A binder for this bacterial RelE/ParE family toxin, part of a type II toxin-antitoxin system, faces a mixed chemical problem. The site combines helices, which display hydrophobic, amide and acidic side chains, with strands that offer backbone groups among charged residues. Covering the hydrophobic surface also takes water away from polar neighbours, which then need new partners.

The target sequence is: MKIVWTRLALEDLNHAYEYIATNNPDAALDTIERIENAINRLLQYPEMGRLGKVAGTRELVVIDTPFIVPYRVRGDRLEILAVIHGARKWPEGF

The starting binder, a nanobody, is: QVQLVESGGGMVQPGGSLRLSCAASGFTFIIYPMSWVRRAPGKGPEWVSDISQNGRQIYYADSVKGRFTISRDNAKNTLYLQMNSLKPEDTALYYCVKDDDPDDPLAGSWGQGTQVTVSS

A model of the two together, with the target as the first chain:
Amino acid sequence: MKIVWTRLALEDLNHAYEYIATNNPDAALDTIERIENAINRLLQYPEMGRLGKVAGTRELVVIDTPFIVPYRVRGDRLEILAVIHGARKWPEGF
Amino acid sequence: QVQLVESGGGMVQPGGSLRLSCAASGFTFIIYPMSWVRRAPGKGPEWVSDISQNGRQIYYADSVKGRFTISRDNAKNTLYLQMNSLKPEDTALYYCVKDDDPDDPLAGSWGQGTQVTVSS
């Protein structure tokens, strides 16, 4: 099974990084590392995320960050759909 | 502006080795997974390898497994491909690619390519 990132998810990750890095570049790097490490655990435990708001999706809560990662499994791919700050409005679909 | 500049190609004999480099600029390198894609003469593009943002997830095409090693140096904004045990079928223009699209793995920003020629 392979992790693949949608364009939206990469844009979300970049926006999160730039926002944090404005005042604390080391915290931005730490946050990106936490998000990627949490996502990598989905390869071993693809159902560890809660059921998502969009049908066919799950949501990974990234521990010690405010971020939530919607994802889905399609065939041999684990698709990262978004990287959402928990206080932000949820997208209606992927 | 996204810029990807490949280097390190050349002519080698079968069994030889080359190390390709890709210097990246104009974007936040550590955010994006990176890929190598090659195009052999008269053929369409062929995916070679992917590497995740922190380098912990690495994938290879079956044709290059055990011979090629992808790596990245996030402090230098540089992607690498170590190519060992080269074969004539590895002859191609090798491209560094930013961003994968799960519906179009060849979409994204591409460099100009670096030529690798393997012949006896």

Numbering runs sequentially along each chain and follows no antibody scheme. All structures and effects on binding come from computation, not experiment.

At the outset, the binder's CDR1 loop covers target L10, L13 and Y17, CDR2 reaches from target K2 to E36, and CDR3 lies along target V4 to T6. Each step makes replacements in the working design, the best binder predicted so far.

## Step 1: P102A

The predicted effect of P102A on binding is favorable. In CDR3, proline rests against target V4, W5 and T6 but has no backbone NH to donate. Alanine gives up T6, keeps a backbone hydrogen bond to target R77 and adds one to the backbone of W5. Freeing the NH plausibly explains the gain, and A102 enters the working design.

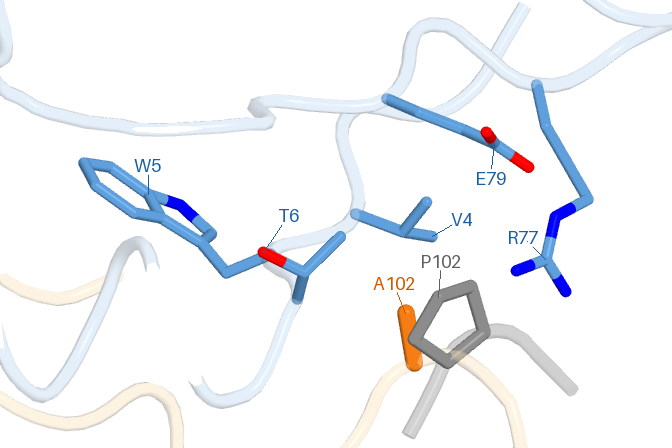
P102A beside target V4, W5, T6 and R77, with the old side chain gray, the new one orange and target residues blue. These views use one predicted model apiece and draw its polar contacts as dashes; the discussion ignores those that don't recur across predictions.

## Step 2: Y59D

The sequence containing Y59D is predicted to bind about as tightly as before. This CDR2 position trades a hydrogen bond to the backbone of target I3 for a salt bridge with target K2, while binder N54 and Q57 lose contacts. Gains and losses appear to cancel, and tyrosine stays.

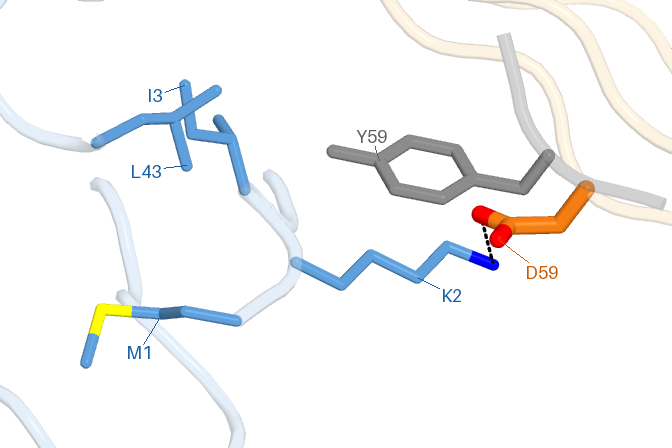
Y59D with target M1, K2, I3 and L43.

## Step 3: I31M+D99I

Against I31M+D99I, the working design is expected to remain by far the better binder. In CDR1, I31 nestles among target L13, N14, Y17 and I32, whereas D99 in CDR3 only grazes target L10. Methionine may fit that hydrophobic patch poorly, but the variant cannot be placed reliably and neither replacement is tested alone.

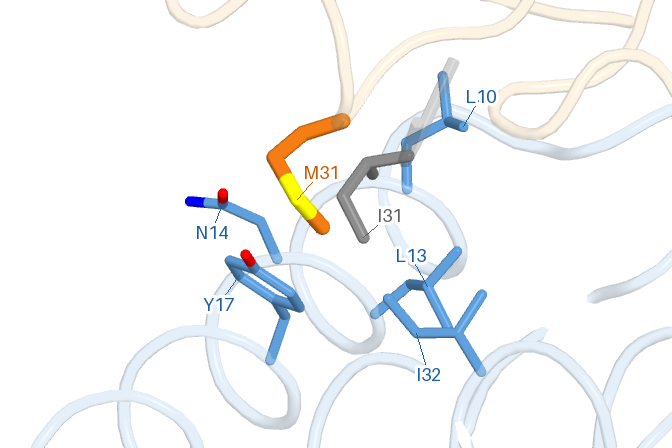
I31M among target L10, L13, N14, Y17 and I32.

## Step 4: I31F+Q53H+D101K

Following I31F+Q53H+D101K, modelled binding is far weaker. Rings replace both I31 and Q53, a CDR2 residue lying against target W5 and E36, and a positive charge arrives in CDR3 near target R7. Crowding and repulsion are both plausible, though no dependable structure emerges to distinguish them.

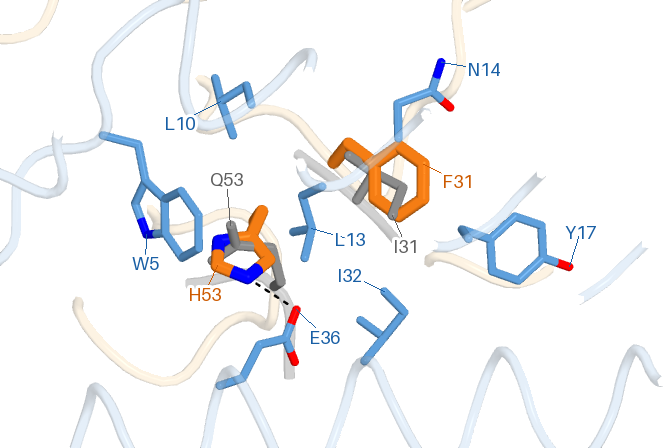
I31F+Q53H with target W5, L13, Y17, I32 and E36.

## Step 5: N54K+Y59D

The prediction for N54K+Y59D is a large loss. In CDR2, N54 hydrogen-bonds to target N37 and, through its backbone, to target E36. Lysine forfeits both bonds for a salt bridge with target E33, while D59 again pairs with target K2. Since Y59D alone is neutral, the lysine is the likely cause, alone or in combination.

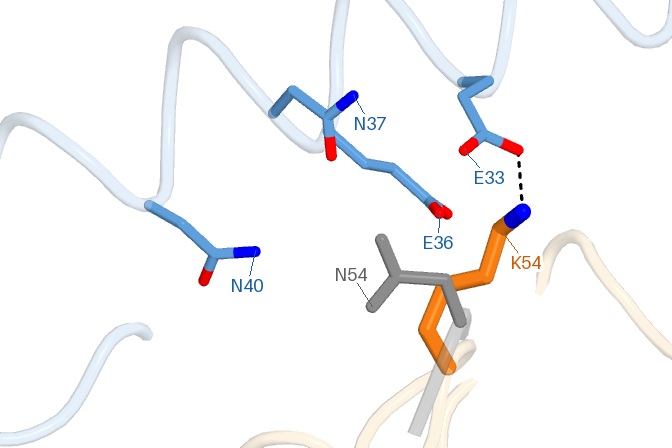
N54K beside target E33, E36, N37 and N40.

## Step 6: Q57T

The computed effect of Q57T is roughly neutral. Glutamine in CDR2 leans on target N40 and L43, and the shorter threonine hydrogen-bonds to N40 instead. The exchange seems even, and Q57 stays.

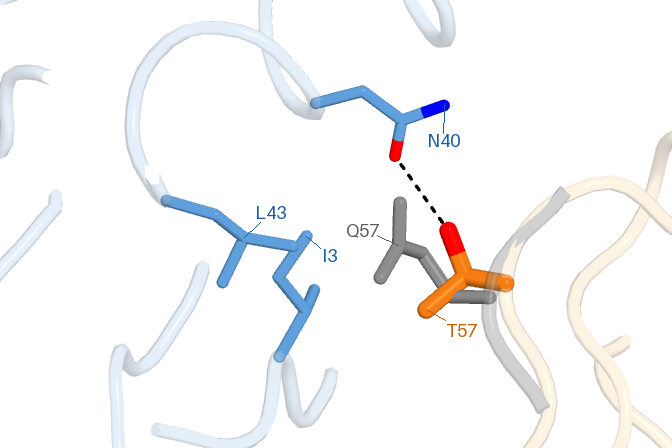
Q57T with target I3, N40 and L43.

## Step 7: G55E

The sequence containing G55E is predicted to bind far more loosely. Neither residue makes lasting contact with the target, so direct contacts offer no explanation. Nearby, binder N54 loses its backbone bond to target E36, and binder R56 and Q57 rearrange around target N40. Glycine may permit a CDR2 turn that glutamate strains.

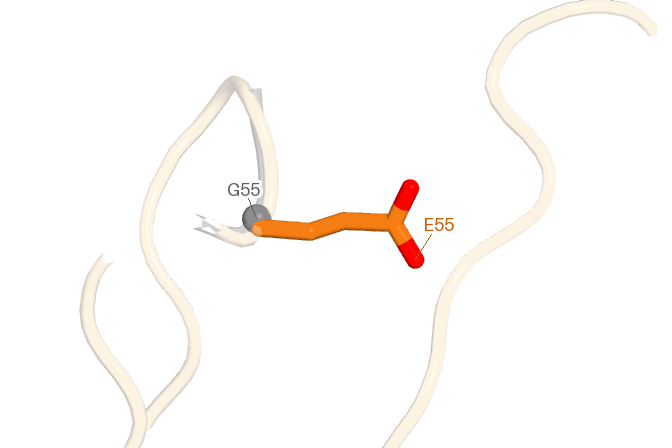
G55E, with no target residue near enough to draw.

## Step 8: R56T

With R56T, the variant is expected to roughly match the working design. The hydrogen bond from this CDR2 position moves from target N37 to N40. Binder N54 gains a bond to target E36 as binder Q53 loses its packing there. The positive charge seems dispensable, but R56 is retained.

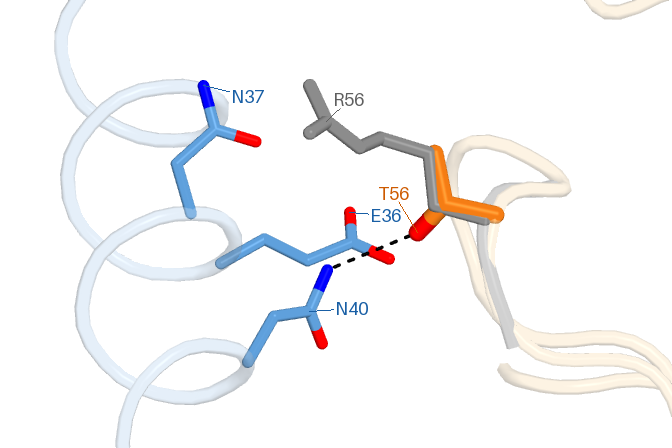
R56T beside target E36, N37 and N40.

## Step 9: I31T+Y59W+A102F

Following I31T+Y59W+A102F, predicted binding is far weaker. Threonine brings a hydroxyl to the hydrophobic patch around target L13, while larger aromatics replace two residues that bond to the target backbone at I3 and W5. Any of these could disturb the fit, and the variant's placement is too uncertain to say which.

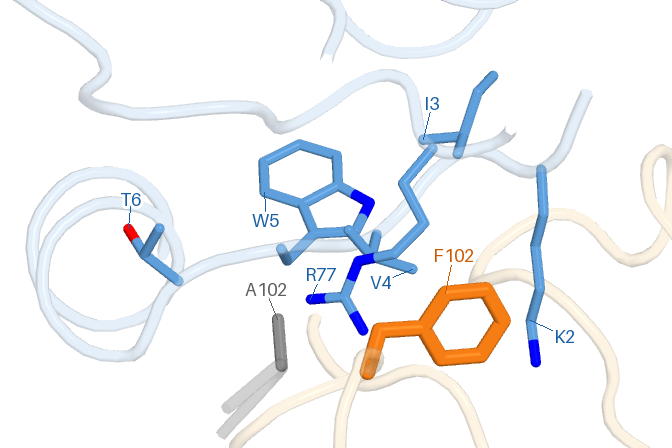
A102F laid onto the working design's pose, near target V4, W5, T6 and R77.

## Step 10: P33G+D103T

The computed verdict on P33G+D103T is a large loss. In CDR1, P33 sits against target L10, and in CDR3, D103 forms a salt bridge with target R77. Neither new residue holds a contact, and CDR2 loses some too. Removing the acid near target E79 may ease repulsion, but evidently too little to compensate.

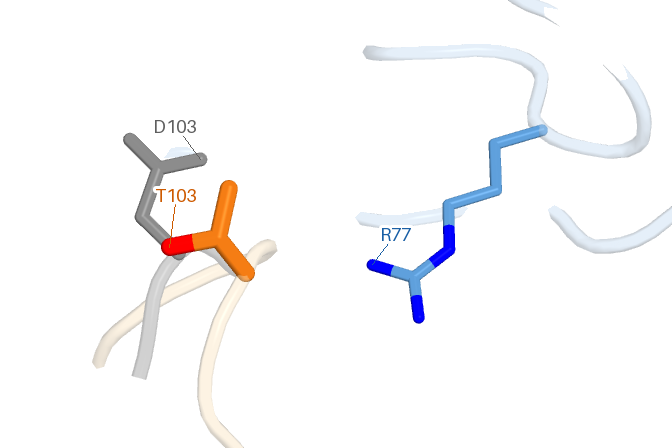
D103T beside target R77.

## Step 11: R56D+A102L

The predicted effect of R56D+A102L is detrimental. Aspartate loses the hydrogen bond to target N37. Leucine touches target V4, T6 and E79 but lacks alanine's backbone bonds to W5 and R77, and binder D103 loses its salt bridge. Extra bulk may displace CDR3, although the two effects are not separated.

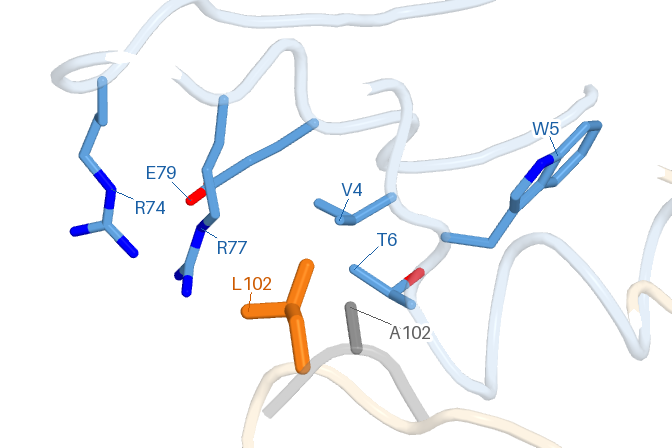
A102L among target V4, W5, T6, R77 and E79.

## Step 12: Y32W+N54K+Y59Q

The sequence containing Y32W+N54K+Y59Q is modelled as binding far more loosely. The replacements alter CDR1 packing against target L10 and CDR2 hydrogen-bonding positions facing target E36, N37 and I3. No trustworthy arrangement shows the new contacts. Step 5 makes lysine a suspect, without clearing the others.

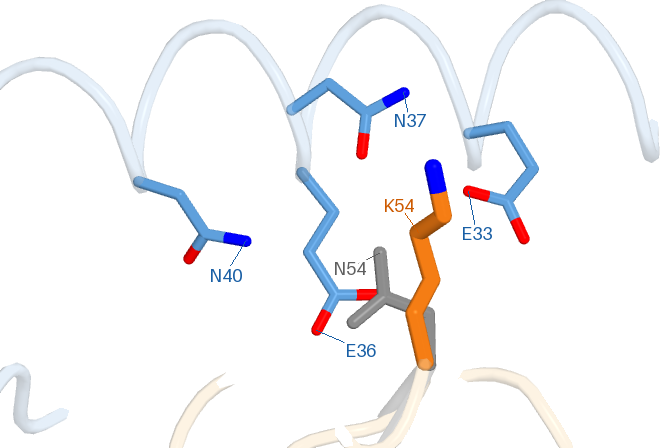
N54K laid onto the working design's pose, near target E33, E36, N37 and N40.

## Step 13: T28I+I30L+D100V

With T28I+I30L+D100V, the variant is expected to outperform the working design. Both CDR1 positions keep their hold on target Y17, while I28 also reaches target E18 and L30 reaches target L29. In CDR3, V100 gives up glancing contacts with target R7 and L10, and A102 loses its contacts with target V4 and W5. Broader CDR1 packing may outweigh these losses, but the credit belongs to the set, and all three are carried forward.

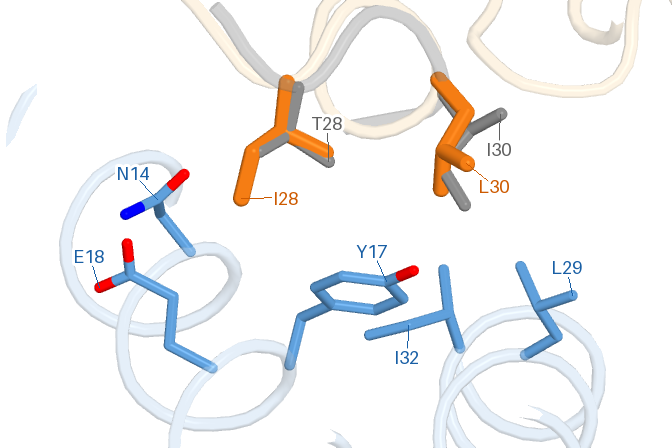
T28I+I30L with target Y17, E18, L29 and I32.

## Step 14: L30I+Q53T

Following L30I+Q53T, computed binding is far weaker, and the complex has no reliable geometry. Isoleucine at binder position 30 is tolerated in earlier designs, so suspicion falls on threonine. Short and branched, it may fail to reproduce glutamine's packing against target W5 and backbone bond to target E36.

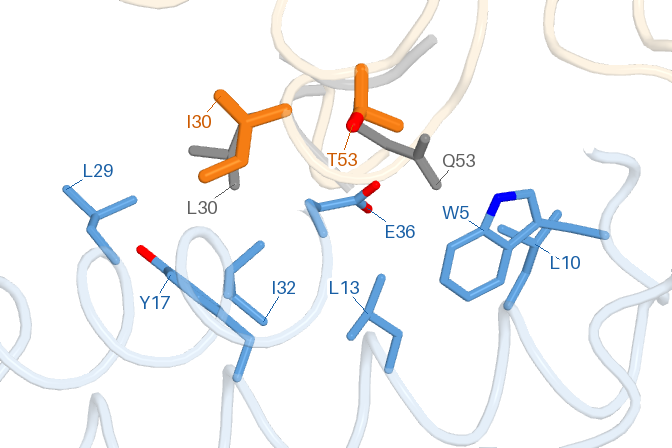
L30I+Q53T with target W5, Y17, L29 and E36.

## Step 15: N54D+D99Q

The prediction for N54D+D99Q is a large loss. Binder N54 hydrogen-bonds to target E36 and N37, while D99 merely brushes target L10. Aspartate at 54 removes a hydrogen-bond donor and brings negative charge toward target E33 and E36. Repulsion is a reasonable inference, though the variant's contacts remain unresolved.

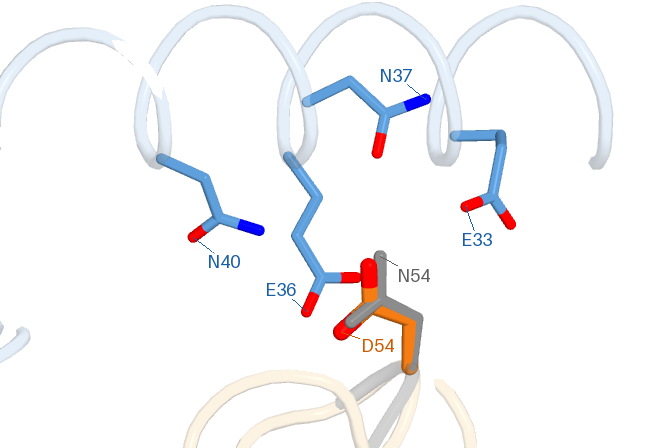
N54D laid onto the working design's pose, near target E33, E36, N37 and N40.

## Step 16: N54S+D99Q

The predicted effect of N54S+D99Q is favorable. Serine releases target N37 but keeps the backbone and side-chain bonds to target E36, and Q99 still only skims target L10. Binder Q53 loses its bond to E36, while binder D101 gains a salt bridge with target R7 and A102 returns to target V4. Step 15 shares Q99, so the contrast favors serine over aspartate at 54, without showing which replacement improves on the working design. Both are kept.

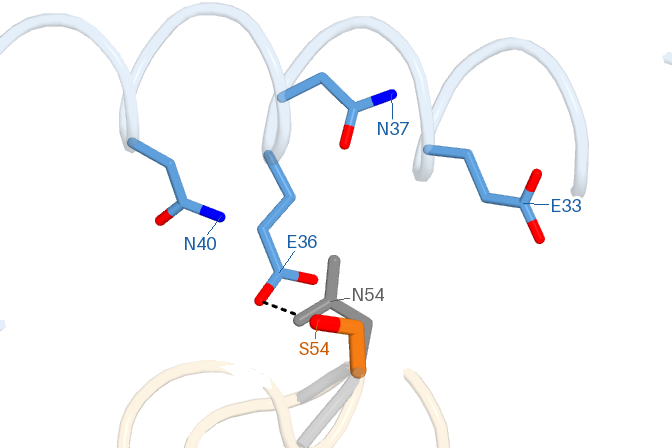
N54S beside target E33, E36, N37 and N40.

## Step 17: I28T+A102P

The sequence containing I28T+A102P is predicted to bind more loosely. Both replacements restore starting residues. Threonine keeps target Y17 but loses E18, and proline touches more of the target strand but cannot donate the backbone bond to W5. Binder D101 also loses packing against target R7. The result agrees with steps 1 and 13, and neither reversal is kept.

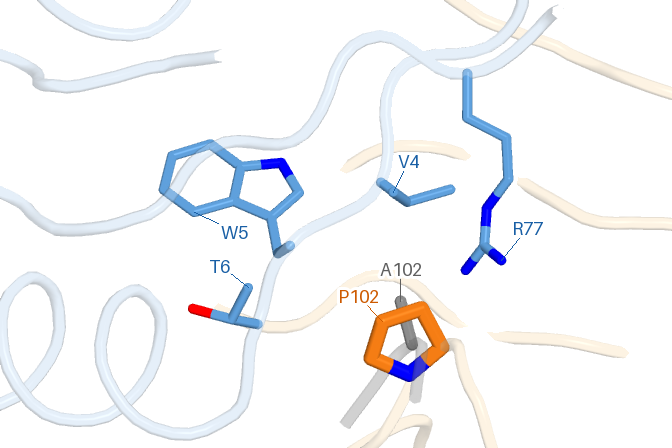
A102P beside target V4, W5, T6 and R77.

## What the site favors

The best design is that of step 16, carrying T28I+I30L+N54S+D99Q+D100V+P102A. It is predicted to bind far better than the start, with a confidently modelled interface.

Its sequence is: QVQLVESGGGMVQPGGSLRLSCAASGFIFLIYPMSWVRRAPGKGPEWVSDISQSGRQIYYADSVKGRFTISRDNAKNTLYLQMNSLKPEDTALYYCVKQVDADDPLAGSWGQGTQVTVSS

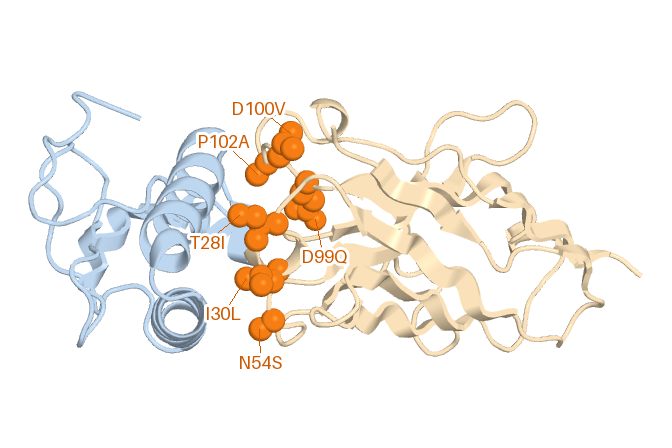
The final complex, with the target pale blue, the binder pale orange and side chains that differ from the start as orange spheres.

The predictions favor a hydrophobic CDR1, with aliphatic side chains at 28, 30 and 31 around target Y17, and Y32 and P33 over target L10. In CDR2 they favor small, neutral hydrogen-bond donors at 52 and 54 facing target E36, glutamine at 53 against target W5, and glycine at 55. Along the target strand, alanine at binder position 102 offers little bulk and a free backbone NH. Binder acids D50, D101 and D103 pair with target K2, R7 and R77, respectively.

Binder positions 56, 57 and 59 each tolerate a polar alternative. The predictions argue against glutamate at 55 and proline at 102 and, less certainly because the evidence comes from combined replacements, against either charge at 54, bulk at 102, and disturbing 31, 33, 53 or 103. Where a new salt bridge comes at the cost of existing hydrogen bonds at 54 or 59, it brings no predicted gain.